Q: A tryptophan on a helix lined with arginines marks this site on the DUF393 domain-containing protein from Acidipropionibacterium.

The target sequence is: MITVVPPEGLLLFDSDCGFCTACARWLSRRGARVVTRPLIAADTRALGVDAERALREIPLVGADGVVWGAEAIAGALISCPPPWRWAGRVIASAPVRPLAGRIYAWVARNRHRFPGGSEACRL

The starting 90-residue minibinder is: SEAEMARRLAEIYERRAEAALERGDLVAFRLNYAMLEIVSEDFPEFRERRARLRRRYRRLAREQGEDPDASPAALGMMDFMHRVLGFPAN

Predicted starting complex, target first:
Amino acid sequence: MITVVPPEGLLLFDSDCGFCTACARWLSRRGARVVTRPLIAADTRALGVDAERALREIPLVGADGVVWGAEAIAGALISCPPPWRWAGRVIASAPVRPLAGRIYAWVARNRHRFPGGSEACRL
Amino acid sequence: SEAEMARRLAEIYERRAEAALERGDLVAFRLNYAMLEIVSEDFPEFRERRARLRRRYRRLAREQGEDPDASPAALGMMDFMHRVLGFPAN
């Protein structure tokens, strides 16, 4: 059970969701330096993470607190080597961030419409 | 304003989705329709406009042997993730 924030940051994904798991694996394969772990492996209370929100919106836990959703994804991308570091910085930028937030929110609400949904999410 | 910019983006994606239907290009339609749905979801004036595009898509999908009931927005987002981001296709 993880209780301490790693210095690289900690990305907590819902392992019951195949889409969420695929995103976490994708980030890892692109060289993200954030530590990627299933939400169930973390002590969310010790880490200061709202457990109910974490089921709806992915958290990235850092030394300065928790960021959520598209900001969490951008932070994970910033931890990658180029070119994905630059993609993360673009997503976090002021003109792009609202659109990225809308895209993330749409995907999160509609993940049941994607192939590989519930059967992949379980394991 | 932010709302004004989002409406302009919605009109651009709507025009591109319409053009894709006119030339029979389901892949282009799905991508542009996904973006239209995302940027226009909070604007009630786009609800019927999206519905008309979906009805035209369903007819075209049947004609080309595709599943007319599969969501064009979900298919478009999955296609983007596969082709651009390197996610596996299903």
């Amino acid at each position: 059970m993880i209780t301490v924030v790693p210095p690289e940051g900690l990305l907590l994904f819902d392992s019951d969701c195949g889409f969420c798991t695929a995103c976490a694996r994708w980030l890892s394969r692109r060289g993200a330096r954030v530590v990627t772990r299933p939400l169930i492996a973390a002590d969310t209370r010790a880490l200061g993470v709202d457990a109910e929100r974490a089921l709806r919106e992915i958290p990235l836990v850092g030394a300065d607190g928790v960021v959520w959703g598209a900001e969490a994804i951008a932070g994970a991308l910033i931890s990658c080597p180029p070119p994905w570091r630059w993609a993360g910085r673009v997503i976090a930028s002021a003109p792009v961030r609202p659109l990225a937030g809308r895209i993330y929110a749409w995907v999160a609400r509609n993940r049941h419409r994607f192939p590989g949904g519930s059967e992949a999410c379980r394991l | 304003s932010e709302a004004e910019m989002a409406r302009r983006l919605a009109e651009i994606y709507e025009r591109r989705a319409e053009a894709a239907l006119e030339r029979g290009d389901l892949v282009a339609f799905r991508l542009n329709y996904a973006m239209l749905e995302i940027v226009s979801e909070d604007f009630p004036e786009f609800r019927e406009r999206r519905a008309r595009l979906r009805r035209r898509y369903r007819r075209l999908a049947r004609e080309q042997g595709e599943d007319p009931d599969a969501s064009p927005a979900a298919l478009g987002m999955m296609d983007f993730m596969h082709r651009v981001l390197g996610f596996p296709a299903n």

How do they meet?

A: Binder helices 2 and 4 lie against that tryptophan, W106, while acidic binder residues pair with target R102, R109 and R113. The end of helix 4 and the following loop cover target W26. These structures and all effects on binding are a model's predictions, presumably sensible but not measured.

Q: Each mutant is compared with the parent, the best design so far. In helix 4, A73 rests against target W106. What does A73S do?

A: It ranks far lower, with no reliable binding pose. A hydroxyl beside the ring may be costly in this parent, though the contacts don't explain so large a drop.

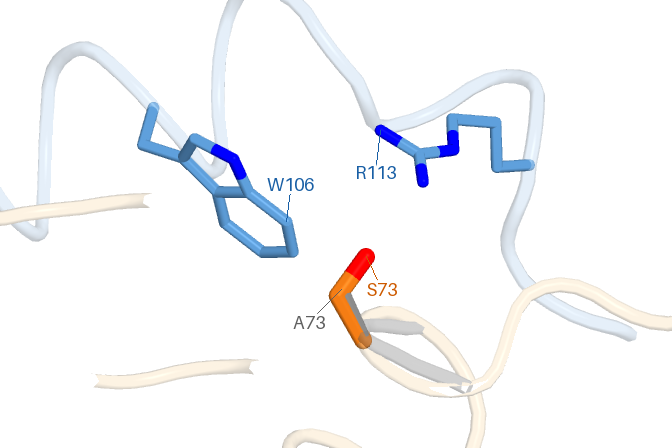
A73S overlaid on the parent's pose, with the old side chain gray, the new one orange, and target W106 and R113 blue. These views use one predicted model apiece and draw its polar contacts as dashes; a bond that most other predictions lack is treated as absent in the text.

Q: M78, in the same helix, lies against target F114 and P115. What about M78I?

A: This is expected to be a much weaker binder. Its placement is uncertain, but branched isoleucine may fit less well than flexible methionine.

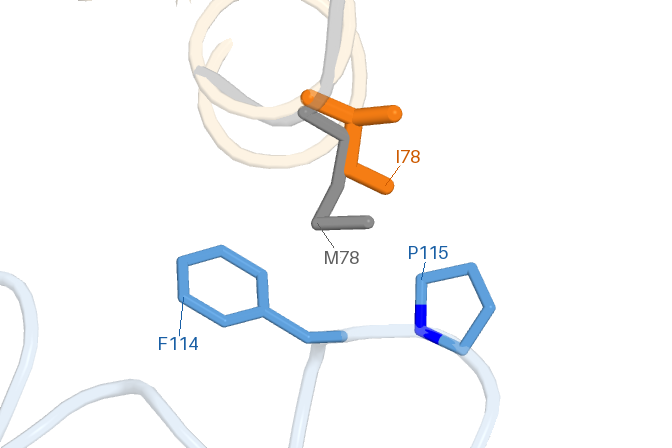
M78I overlaid on the parent's pose, beside target F114 and P115.

Q: Loop residue F87 touches target A22, C23 and W26. How does F87Y fare?

A: It ranks lower and has no clear pose. That nonpolar patch may offer the added hydroxyl no partner.

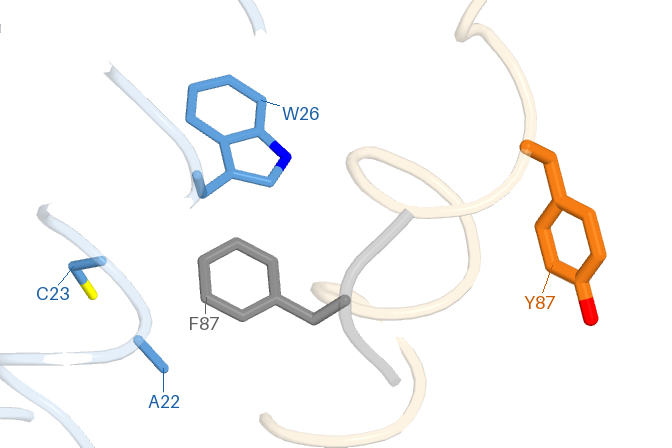
F87Y overlaid on the parent's pose, with target A22, C23 and W26.

Q: And F87M, on the same patch?

A: That mutant ranks far lower, its contacts unresolved. Methionine is also hydrophobic, so the flat ring's shape probably matters.

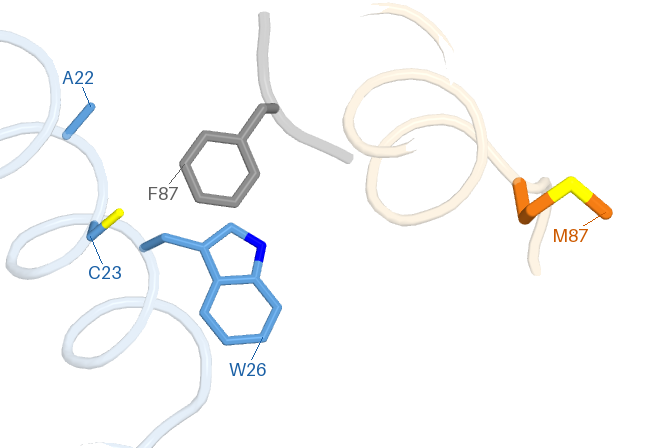
F87M overlaid on the parent's pose, near target A22, C23 and W26.

Q: In helix 2, E37 lies against target W106, hydrogen-bonds to it and forms a salt bridge with R113. What happens with E37Q?

A: A much weaker binder is expected, with no dependable pose. The amide removes a charge that this parent may rely on to hold R113.

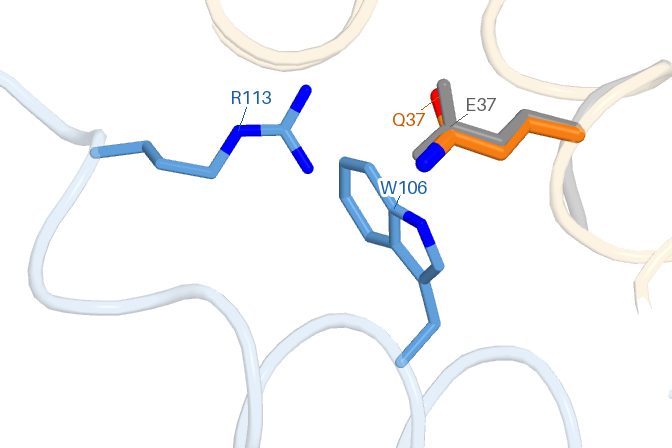
E37Q overlaid on the parent's pose, with target W106 and R113.

Q: E41, also in helix 2, pairs with target R109, and A73 touches W106. What of E41D+A73F?

A: The pair ranks far lower and can't be placed reliably. Aspartate might fall short of R109, or phenylalanine might crowd W106, but their effects aren't separable.

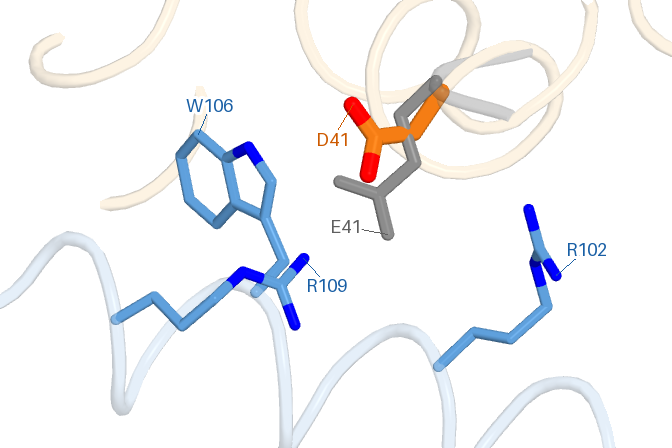
E41D overlaid on the parent's pose, near target R102, W106 and R109.

Q: Back at E37, beside target W106 and R113, what does E37P do?

A: It ranks far lower, without a settled pose. Proline removes the charge and probably disturbs helix 2.

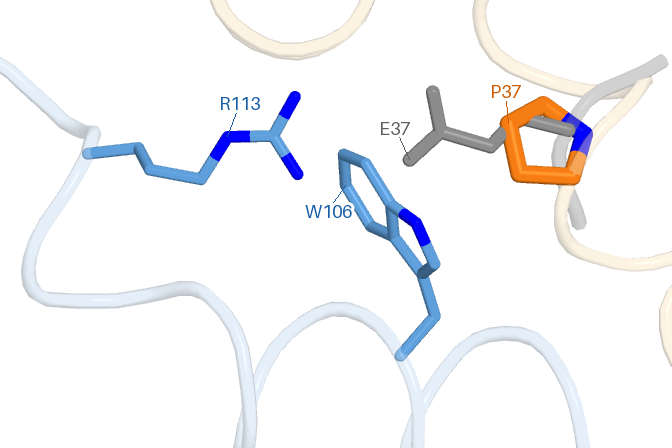
E37P overlaid on the parent's pose, beside target W106 and R113.

Q: And E37D, facing those same residues?

A: It too is expected to be a much weaker binder. The pose is uncertain, but since the charge remains, the shorter reach may be responsible.

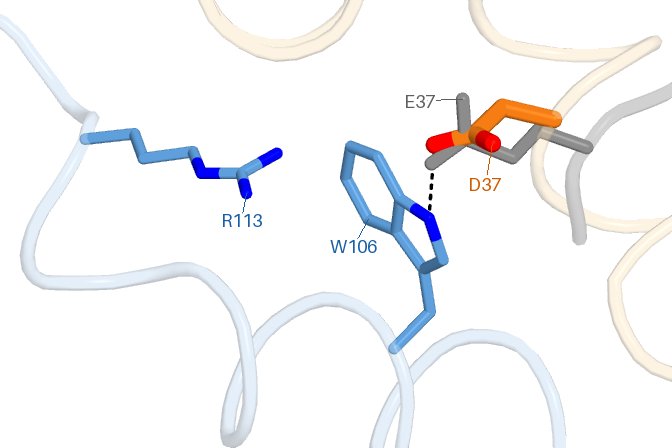
E37D with target W106 and R113.

Q: L85 in helix 4 touches target W26 and W84, with backbone hydrogen bonds to W26 and R30. F87 covers the adjoining patch. How does L85E+F87Y compare?

A: It ranks lower, as F87Y does alone, and lacks a convincing pose. A charge between tryptophans could be unfavorable, but L85E's own effect is unknown.

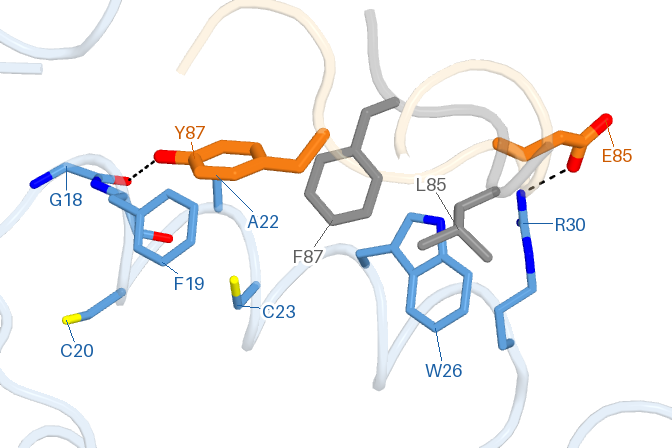
L85E+F87Y among target F19, A22, C23, W26 and R30.

Q: E37 and E41 pair with target R113 and R109. What comes of E37K+E41R?

A: The mutant ranks far lower. No trustworthy pose emerges, plausibly because both salt bridges give way to repulsion between positive charges.

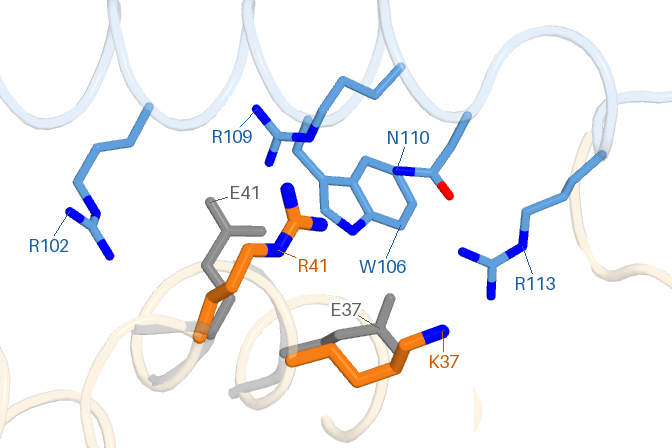
E37K+E41R overlaid on the parent's pose, near target W106, R109 and R113.

Q: M77 in helix 4 nestles against target W106 and F114. What about M77T?

A: A weaker binder is expected, and its position is unclear. Small, polar threonine probably can't span both rings.

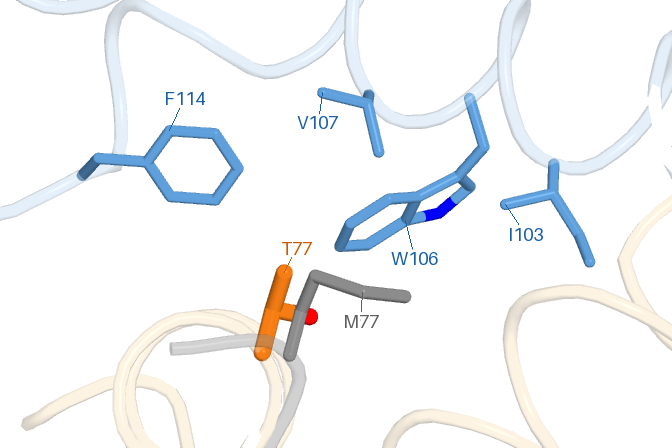
M77T with target I103, W106, V107 and F114.

Q: A74 in helix 4 meets target R113 and F114, while F87 meets A22, C23 and W26. How does A74Y+F87I do?

A: It ranks far lower, with no reliable contacts. Tyrosine's bulk, the loss of the F87 ring, or both could be the cause.

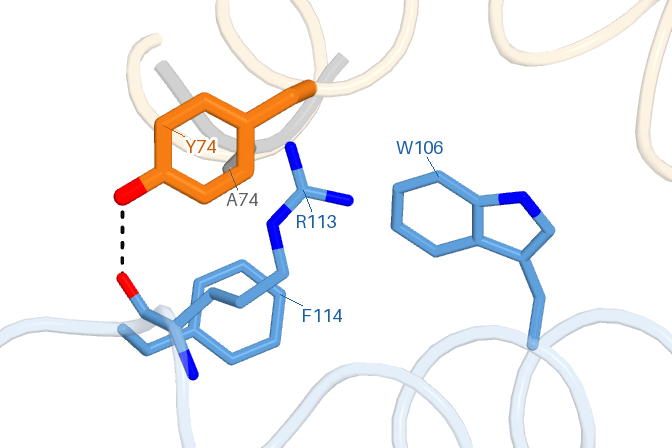
A74Y beside target W106, R113 and F114.

Q: E2 in helix 1 only grazes target P98. What does E2D change?

A: It ranks lower and leaves the pose in doubt. So faint a contact doesn't explain why.

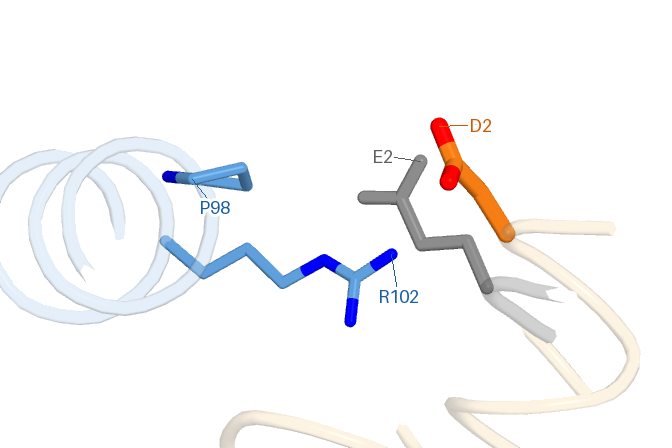
E2D near target P98 and R102.

Q: V39 in helix 2 makes a backbone hydrogen bond to target R102. And V39S?

A: It is expected to be a weaker binder, with no firm placement. Serine could make the same backbone bond, so the cost may lie in the binder's own packing.

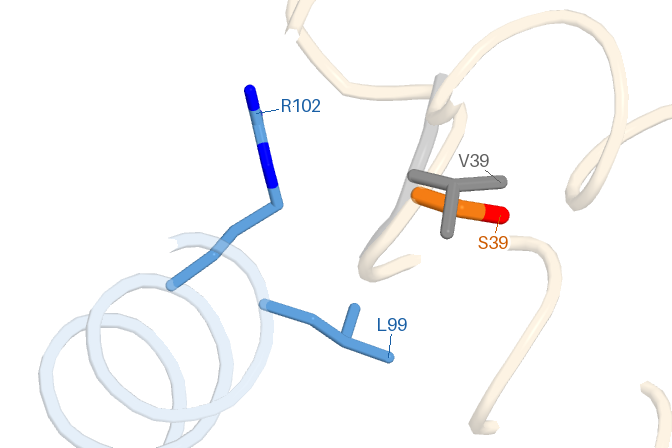
V39S with target L99 and R102.

Q: Loop residue S71 hydrogen-bonds to target R113. What happens with S71D?

A: It ranks higher and becomes the parent. D71 forms a salt bridge with R113, and the added charge attraction probably holds the arginine better than a hydroxyl does.

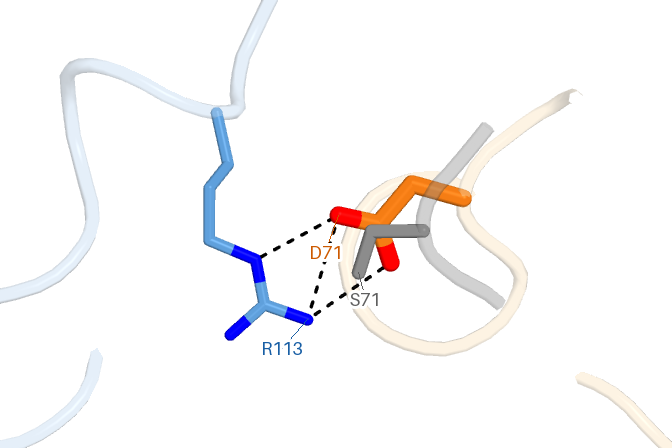
S71D beside target R113.

Q: G86, in the loop after helix 4, has a backbone hydrogen bond to target R30. What about G86E?

A: A stronger binder is expected, so G86E joins S71D in the parent. E86 makes a salt bridge with R30, and F87 renews the contact with target A22 seen at the start. The charge pair may steady this loop.

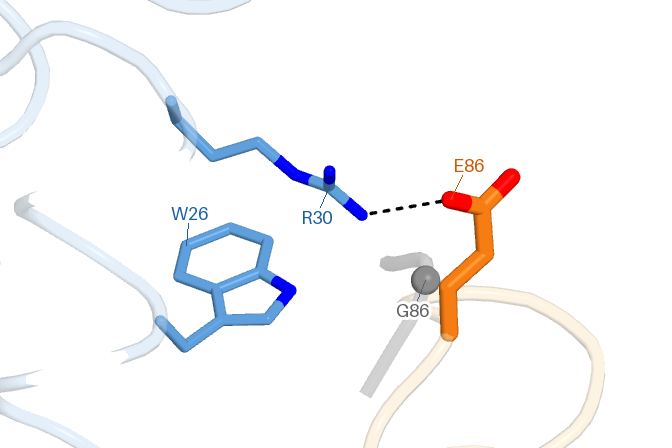
G86E with target W26 and R30.

Q: E41 still pairs with target R109. How does E41Q fare?

A: Its rank is essentially unchanged, and the parent keeps E41. Q41 only brushes target W106, R109 and N110, suggesting that this salt bridge adds little here.

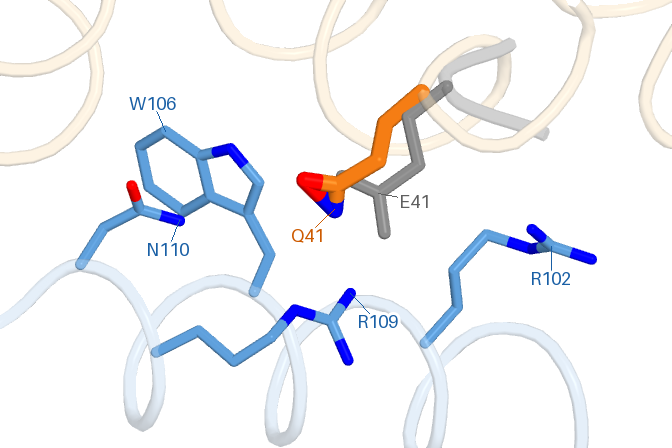
E41Q near target R102, W106, R109 and N110.

Q: A6 in helix 1 has no consistent target contact, and A73 rests on W106. What does A6F+A73S do?

A: It ranks higher, and both mutations are carried forward. F6 lies against target P98, L99 and R102, S73 stays on W106, and binder M35 gains contact with target I103. The new ring plausibly helps by burying more surface, given that A73S alone ranks far lower in the starting design. Neither mutation is isolated in this parent, however.

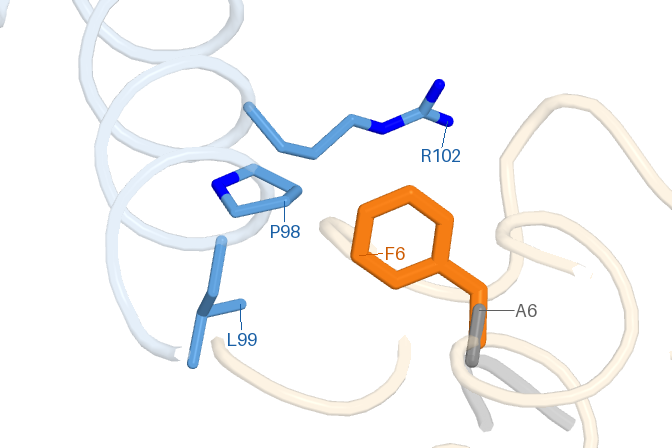
A6F with target P98, L99 and R102.

Q: E37 engages target W106 and R113, and A74 touches R113 and F114. What comes of E37Q+A74V?

A: This is expected to be a stronger binder, and it becomes the parent. Q37 loses the salt bridge and only skims W106, while V74 sits against R113. Binder D71 now also presses against R113, and binder M81 reaches target F114. With D71 supplying a charge, E37 may be dispensable, which would fit E37Q ranking far lower in the starting design. Neither mutation can be credited alone.

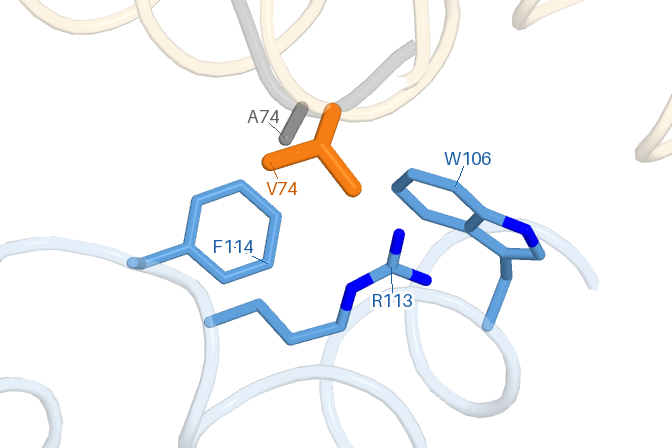
A74V beside target W106, R113 and F114.

Q: Which design is best overall?

A: The one carrying A6F+E37Q+S71D+A73S+A74V+G86E, which ranks far higher than the start and has a confidently predicted interface.

Its sequence is: SEAEMFRRLAEIYERRAEAALERGDLVAFRLNYAMLQIVSEDFPEFRERRARLRRRYRRLAREQGEDPDADPSVLGMMDFMHRVLEFPAN

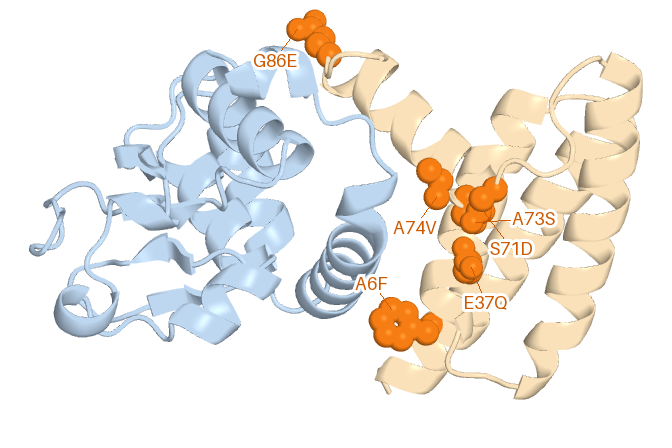
The final complex, with the target pale blue, the binder pale orange and the side chains that differ from the start as orange spheres.

Q: What does this target want from a binder?

A: The predictions favor a hydrophobic center bordered by acids that meet the target's arginines. Binder M35, I38, M77, M78 and M81 cover the surface formed by target F19, I103, W106, F114 and P115, while L85 and F87 cover the W26 patch. Long, flexible methionine is preferred at 77 and 78, and phenylalanine at 87. The best design also puts an aromatic ring at 6, against target P98 and L99, and keeps 73 and 74 fairly small.

Around that center, the predictions favor D71 for target R113 and E86 for R30. Binder D42 pairs with R102, though its contribution is untested, and the charge at 41 seems optional.

They argue against shortening the methionines at 77 and 78, replacing F87, making 39 a serine, or changing E37 while R113 has no other acidic partner. Positive charges facing the arginines and large rings at 73 or 74 also look unfavorable, though that evidence comes only from paired mutations.